# Designing a nanobody against a bacterial toxin

The target was a bacterial toxin, or possibly one domain of it: MIIWDREKNEWLKKERNISFEDIELAILEDRVIDILEHPNREKYLNQKLLIVEIENYAYVAPYVEDEEGNIFLKTIFPSRKYTKKYLRGGKNDK

The starting nanobody, numbered sequentially along its chain, was: EVQLVESGGGLVQPGGSLRLSCAASGFDDITLRIAWYRQAPGKGRELVAGIPLGVLTLYADSVKGRFTISRDNAKNTLYLQMNSLRPEDTAVYYCAARVLARGAGSPIVDYWGQGTLVTVSS

Folding the sequences together gives this model.
């Protein structure tokens, strides 16, 4: 099951106009682009990054997986870096 | 390499039931979705039921309340229990997996079984 903190979700709706339900819908609609290990493993041990497409923009949802296989979503932020990498064809200087 | 082998198709009368099985092997990568699709004669493939990330379930509207997807992780087997079958459910049913394949720049790859025929007719 996918779970999250209710108070964090209300903060996301207010401050970022995004919700964990939007992430769940993106998963259901087959819009997962990538899953990455968290780059700061010392601080975020066993945390992974779920990268999804929403309205042609990349969003990152860090998560942990428990022993029952539940996915706990921690937060959501938009990513210009991953939007450019995955959704703009990875254009580079030639 | 991922391999998917379907079984359980056949001829059944309207209102009947069938249980499809999909034996899966070779999953060393992240499975984004494992699902049943179907293709009726002269039509495109359509999603029937799936288990995105192994934690969600989804169903096409046409099968909700009649079909149940499940999996047995110990046997690496995906099931589709089909109840209250109708003539419009007649199709070749495919097991499919969408996988995030590591080691190739993390590309998304789709794997398909050969299909199993379900015929619903009097």

Every structure and binding outcome here was predicted by computer, and none was measured in an assay.

## The Asp34–Ile35 strand and the hydrophobic patch

The first variant carried Arg102Ile+Ser106Asp in the nanobody's CDR3, and predicted binding was much weaker than for the starting design, our initial template. Arg102 had only grazed the toxin's Ile35, and Ser106 its Asp34. The variant could not be placed reliably, so we have no new contacts to inspect. But consider the charges: removing a positive group and adding a negative one near the toxin's aspartate may have caused repulsion.

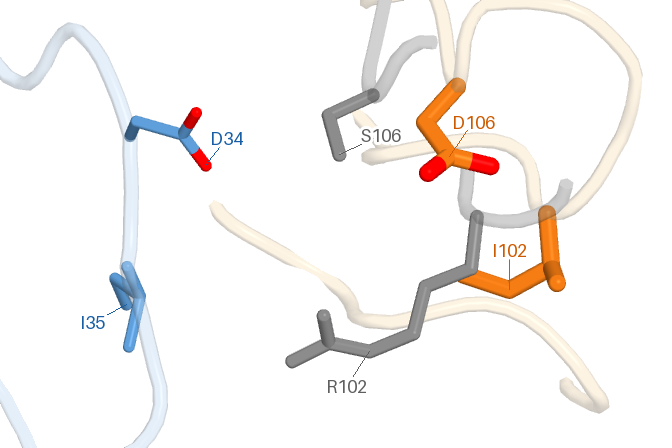
Ser106Asp and Arg102Ile are overlaid on the template's pose near toxin Asp34 and Ile35, with old side chains gray, new ones orange and toxin residues blue. Each close-up shows one of several predicted models, with close polar atoms joined by dashes; the text follows the consensus of the predictions, so the two can differ.

Next came Ile30Tyr+Leu56Met, which greatly reduced predicted binding. In the template, CDR1's Ile30 rested against toxin Ile35, while CDR2's Leu56 nestled among toxin Ile2 and the helical residues Glu24, Ile27 and Leu28. No dependable arrangement emerged for the variant. Tyrosine is bulkier than isoleucine and methionine is more flexible than leucine, so either might have spoiled a close fit.

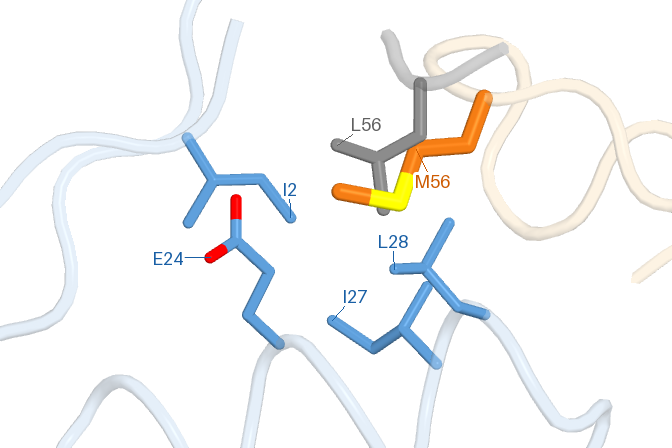
Leu56Met is shown with toxin Ile2, Glu24, Ile27 and Leu28.

Leu53Phe+Leu56Val+Leu100Asp was predicted to destabilize the complex severely. All three leucines had made packing contacts: Leu53 with toxin Ile27 and Ile71, Leu56 with the patch we just met, and CDR3's Leu100 with toxin Asp34 and Ile35. The new geometry was uncertain. Reshaping two hydrophobic contacts and bringing an acid toward the toxin's Asp34 were all plausible costs.

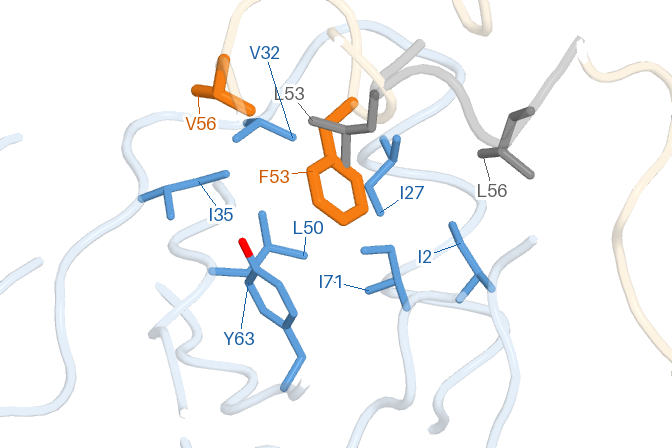
Leu53Phe and Leu56Val appear among toxin Ile2, Ile27, Val32, Ile35, Leu50, Tyr63 and Ile71.

With Leu32Phe+Arg33Pro+Val55Leu+Arg102His, predicted binding was far weaker, and the nanobody had no well-defined position. Notice CDR1's Arg33, which had formed a salt bridge with toxin Asp30 and a hydrogen bond to the backbone of toxin Leu28. A proline side chain can do neither. Still, CDR2's Val55 had sat against toxin Met1, Ile2 and Ile71, and any of the four mutations could have contributed.

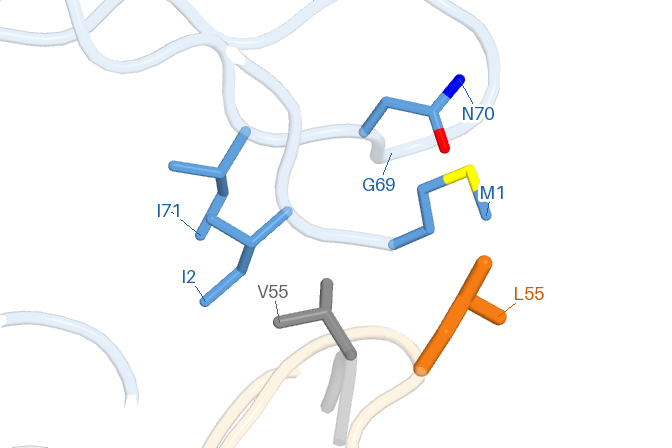
Val55Leu is superimposed on the template's pose beside toxin Met1, Ile2, Gly69, Asn70 and Ile71.

What about Leu53Phe+Arg98Lys+Leu100Tyr+Arg102Lys? This set was predicted to be very harmful, and it gave no trustworthy structure. Both lysines preserved the positive charge, though a lysine need not reproduce the salt bridge between CDR3's Arg98 and toxin Asp30. The two aromatic rings may also have been too large for spaces that leucines had filled.

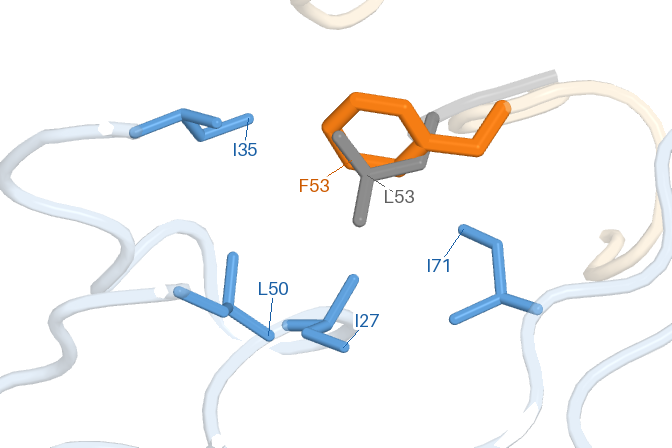
Leu53Phe is laid onto the template's pose with toxin Ile27, Ile35, Leu50 and Ile71.

## CDR3 and the toxin's Asp34

Thr57Ile+Ser106Asn+Pro107Arg improved predicted binding, and this variant became the template. Where Ser106 had only brushed toxin Asp34, the longer asparagine made a hydrogen bond to it, as an amide donor is well equipped to do. Neither Ile57 nor Arg107 held a lasting contact with the toxin. The new bond was therefore an attractive explanation, although the three mutations were not tested separately.

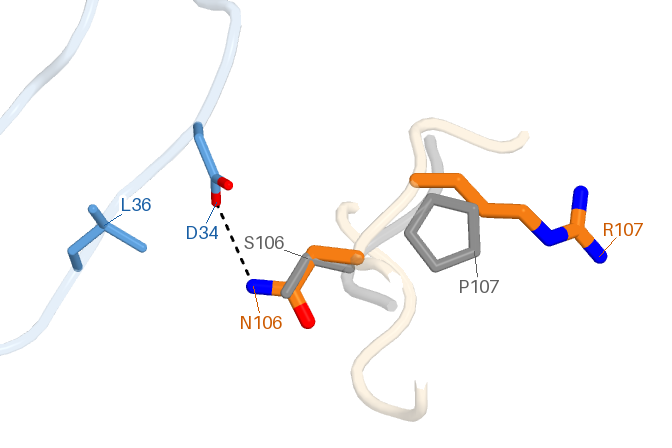
Ser106Asn and Pro107Arg are shown near toxin Asp34 and Leu36.

On that template, Asp28Asn+Thr31Val+Ile34Leu+Asn106Ser made predicted binding much weaker. The three CDR1 positions had no consistent contact with the toxin before or after. The restored Ser106 failed to keep the hydrogen bond to toxin Asp34, and the nanobody's Leu56 lost its packing against toxin Glu24. Those losses may have mattered, as may indirect changes in the shape of CDR1.

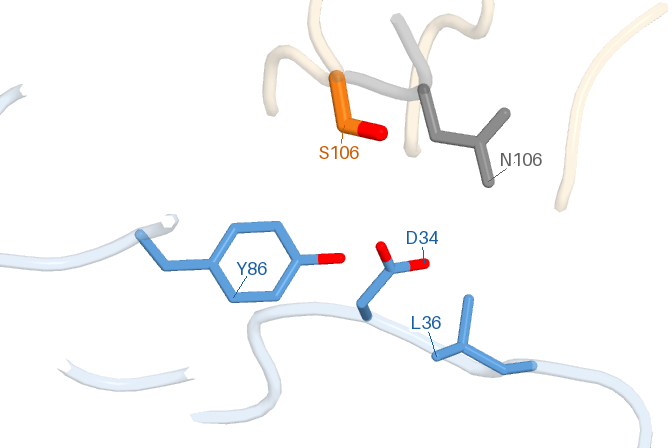
Asn106Ser appears with toxin Asp34, Leu36 and Tyr86.

Leu58Lys+Val99Leu+Arg102Lys+Asn106Ser gave stronger predicted binding, and all four mutations were carried forward. In CDR2, Lys58 kept leucine's packing against toxin Leu28 and added a hydrogen bond to its backbone. Lysine can do both because its hydrocarbon stem ends in an amine. Lys102 preserved what Arg102 had by then acquired in the template, a salt bridge to toxin Asp34 and a hydrogen bond to the backbone of toxin Ile35. Leu99 made no regular contact.

Here Ser106 did bond to toxin Asp34, so serine's behavior seemed to depend on its surroundings. Elsewhere in the nanobody, Pro52 gained packing on toxin Ile27, Arg33 lost its backbone hydrogen bond, and Arg98 stopped packing on toxin Asp30. The gain could not be assigned to one mutation.

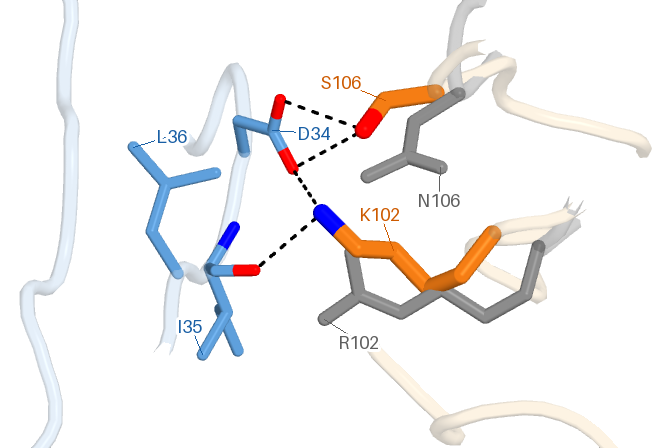
Arg102Lys and Asn106Ser are drawn beside toxin Asp34, Ile35 and Leu36.

## CDR2 and the helix bearing Ile27 and Leu28

Leu32Phe+Leu53Ser+Lys58Met+Leu100Arg sharply reduced predicted binding and left the complex unresolved. We can reason only from what had been there. Serine offered little to replace Leu53 against toxin Ile27 and Ile71, methionine could not donate Lys58's hydrogen bond, and arginine put a charge where Leu100 had touched toxin Ile35 as well as Asp34.

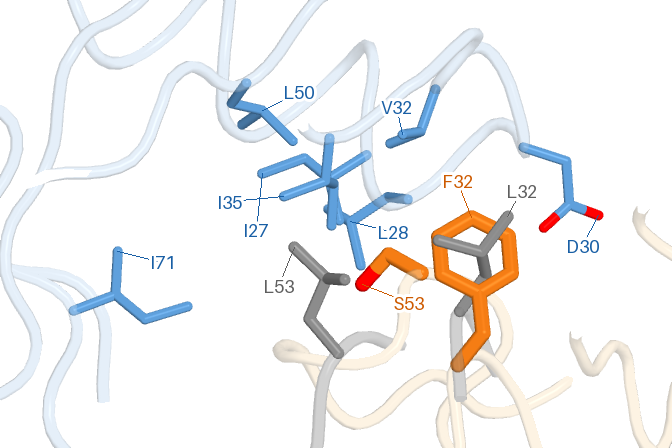
Leu53Ser and Leu32Phe are overlaid on the template's pose among toxin Ile27, Leu28, Asp30, Val32, Ile35, Leu50 and Ile71.

The neighboring pair Val55Thr+Leu56Arg was predicted to be strongly destabilizing. Between them, the original residues had covered toxin Met1, Ile2, Glu24, Ile27, Leu28 and Ile71, a mostly greasy surface. You might imagine arginine reaching that glutamate, but no credible binding geometry appeared. Burying a hydroxyl and a charge here probably cost more than any such pairing could return.

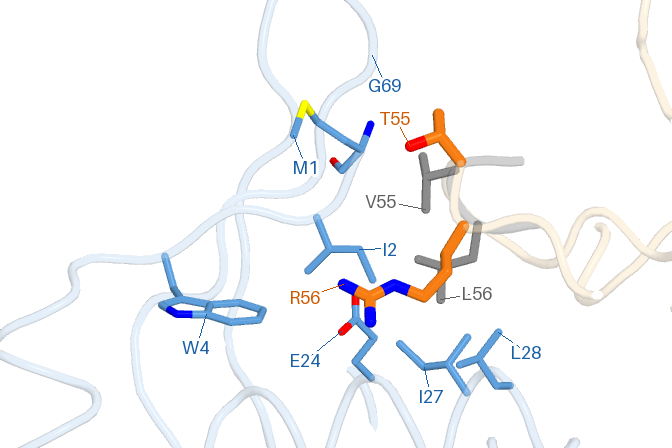
Leu56Arg and Val55Thr are placed on the template's pose with toxin Met1, Ile2, Trp4, Glu24, Ile27, Leu28 and Gly69.

For Leu32Ser+Leu53Tyr+Ile57Phe+Lys58Ile, predicted binding was far weaker, with the nanobody's placement in doubt. Isoleucine lacked the amine that Lys58 had offered to the backbone of toxin Leu28. Tyrosine brought a large ring and a hydroxyl to Leu53's spot against toxin Ile27 and Ile71. Larger and smaller replacements had now both fared poorly there, suggesting a preference for leucine, though other mutations always came along.

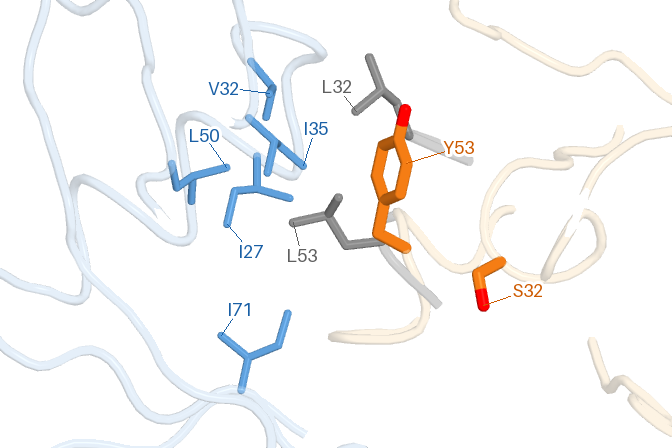
Leu53Tyr and Leu32Ser are superimposed on the template's pose near toxin Ile27, Val32, Ile35, Leu50 and Ile71.

## The stretch from Asp30 to Ile35

Leu32Val+Ile57Leu+Ser106Gln reduced predicted binding. The nanobody's new Val32 packed against the toxin's own Val32, which leucine had only skimmed, and position 57 remained marginal. However, Gln106 lost the hydrogen bond to toxin Asp34, and Lys102 lost both its salt bridge and its backbone hydrogen bond. The added packing apparently did not pay for those polar contacts.

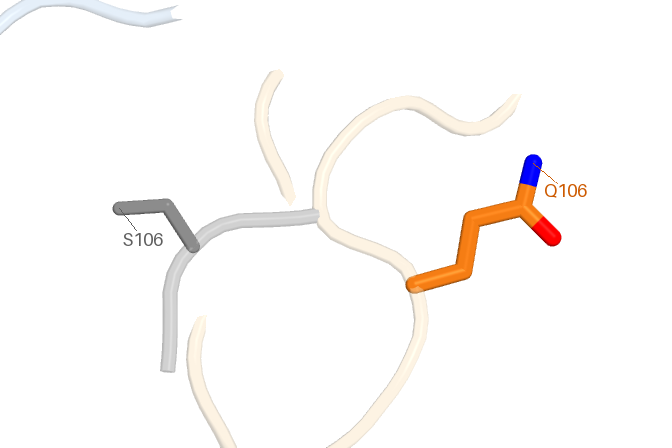
Ser106Gln is shown with the template laid onto the variant's pose, and no toxin residue is close enough to be drawn.

Ile30Gln+Leu32Arg+Arg33Asn+Ser106Asn was predicted to be highly harmful, and no convincing complex formed. Asparagine at 106 had been accommodated earlier, which turned suspicion toward CDR1. There, a polar glutamine replaced the isoleucine lying on toxin Ile35, arginine replaced a peripheral leucine, and neutral Asn33 could not maintain the salt bridge to toxin Asp30.

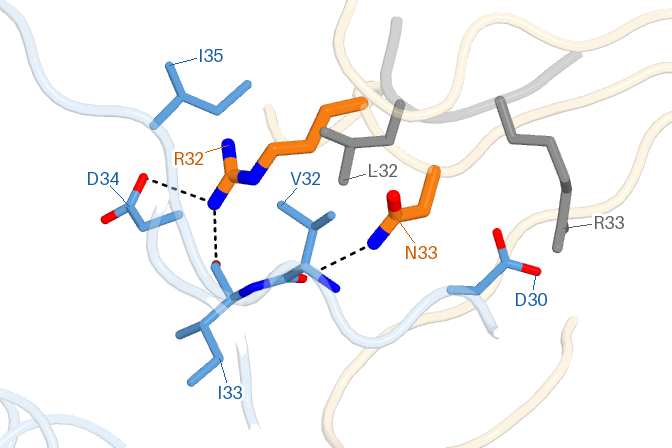
Leu32Arg and Arg33Asn appear beside toxin Asp30, Val32, Ile33, Asp34 and Ile35.

## The helix and the toxin's N-terminus

With Thr31Val+Pro52Tyr, predicted binding was greatly improved, and the pair entered the template. Val31, like the threonine before it, had no persistent contact with the toxin. In CDR2, Tyr52 lay against toxin Ile27 and Leu28, just as proline had, while the nanobody's Arg98 regained its packing on toxin Asp30. So few changes in partners hardly explained so large a gain. Perhaps the aromatic ring covered the helix more fully, or removing proline relaxed the loop, but Val31 may also have helped indirectly.

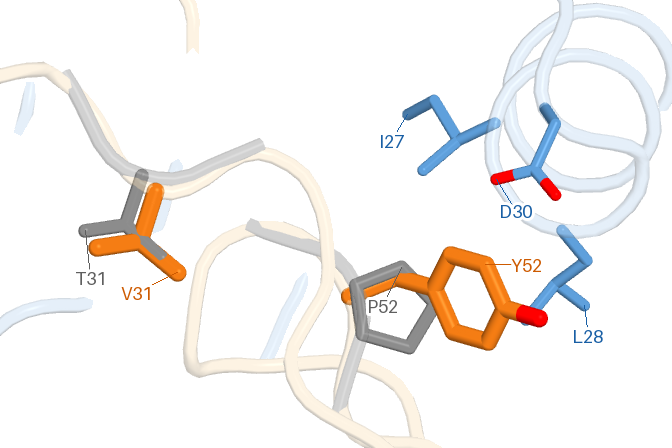
Pro52Tyr and Thr31Val are shown with toxin Ile27, Leu28 and Asp30.

Tyr52Pro+Ala101Asn+Lys102Arg+Ser106Gly left predicted binding much weaker. Proline still touched toxin Ile27 and Leu28, and position 101 remained without a regular partner. But Arg102 merely grazed toxin Ile35 and Leu36, giving up lysine's polar bonds, and Gly106 no longer held toxin Asp34. The nanobody's Leu32 also lost packing on toxin Val32, although Arg98 gained a salt bridge to toxin Asp30. The result fitted a useful role for Tyr52, but the CDR3 losses offered another explanation.

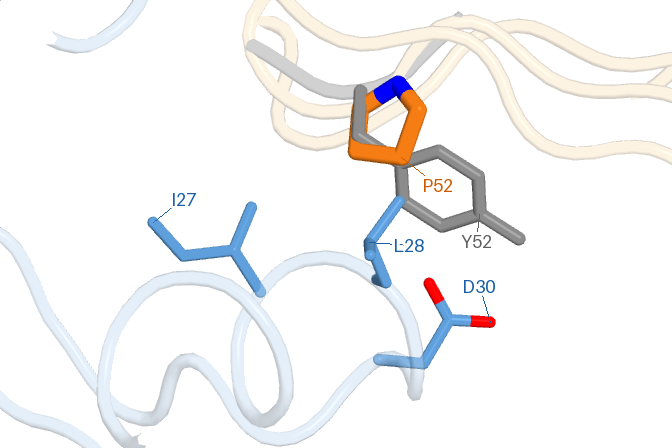
Tyr52Pro is drawn against toxin Ile27, Leu28 and Asp30.

Val55Thr+Leu56Gly+Ser106Asn was predicted to destabilize the complex. Thr55 exchanged valine's hydrophobic packing for a hydrogen bond to the backbone of toxin Met1. Gly56, with no side chain, kept only a faint touch on toxin Leu28. Asn106 both bonded to and packed against toxin Asp34, yet Lys102 lost its bonds to that strand. The new contacts seemingly could not make up for the losses in both loops.

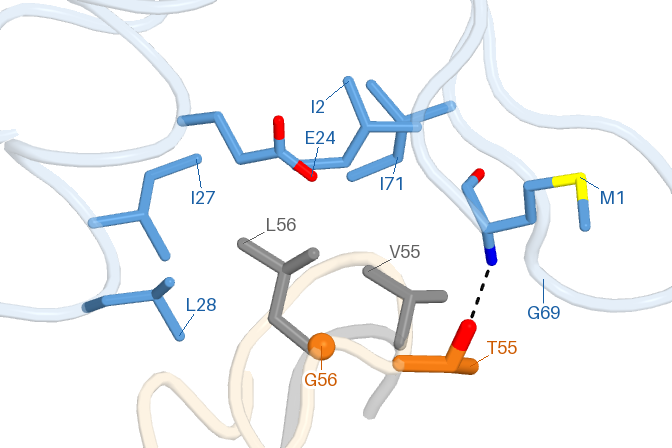
Val55Thr and Leu56Gly appear among toxin Met1, Ile2, Glu24, Ile27, Leu28, Gly69 and Ile71.

## The whole interface

The best design was the template produced by Thr31Val+Pro52Tyr, with a confidently modelled interface and far stronger predicted binding than the start. Altogether it carried Thr31Val+Pro52Tyr+Thr57Ile+Leu58Lys+Val99Leu+Arg102Lys+Pro107Arg, with position 106 back at serine.

Its sequence was: EVQLVESGGGLVQPGGSLRLSCAASGFDDIVLRIAWYRQAPGKGRELVAGIYLGVLIKYADSVKGRFTISRDNAKNTLYLQMNSLRPEDTAVYYCAARLLAKGAGSRIVDYWGQGTLVTVSS

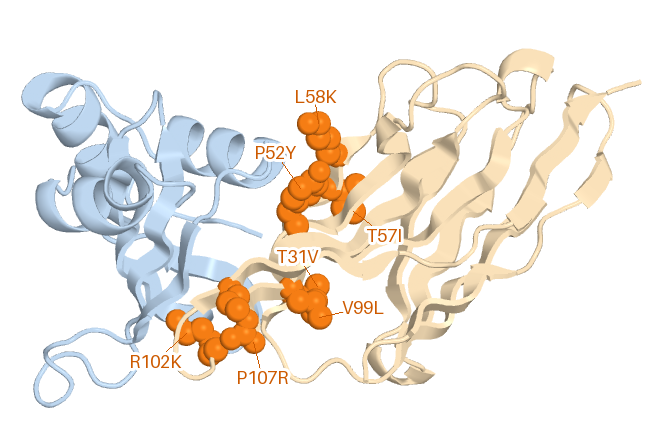
The final complex shows the toxin in pale blue and the nanobody in pale orange, with side chains that differ from the start as orange spheres.

So what did this toxin want from a binder? In CDR2, the predictions favored Tyr52 and the aliphatic Leu53, Val55 and Leu56 over the toxin's Met1, Ile2, Ile27, Leu28 and Ile71, with Lys58 bonding to the helix backbone.

Around the toxin's acids, they favored positive charges and hydrogen-bond donors: Arg33 and Arg98 at Asp30, and Lys102 with a small donor at 106, serine or asparagine depending on context, at Asp34. The nanobody's Ile30, Leu32, Leu100 and Ile108 supplied nonpolar packing along toxin residues 32 to 35.

The predictions disfavored variants that resized or added polarity to nanobody positions 53, 55 and 56, brought acids near toxin Asp34, replaced Arg33, or broke Lys102's bonds. Because mutations always came in groups, these preferences were better supported as a pattern than for any single residue.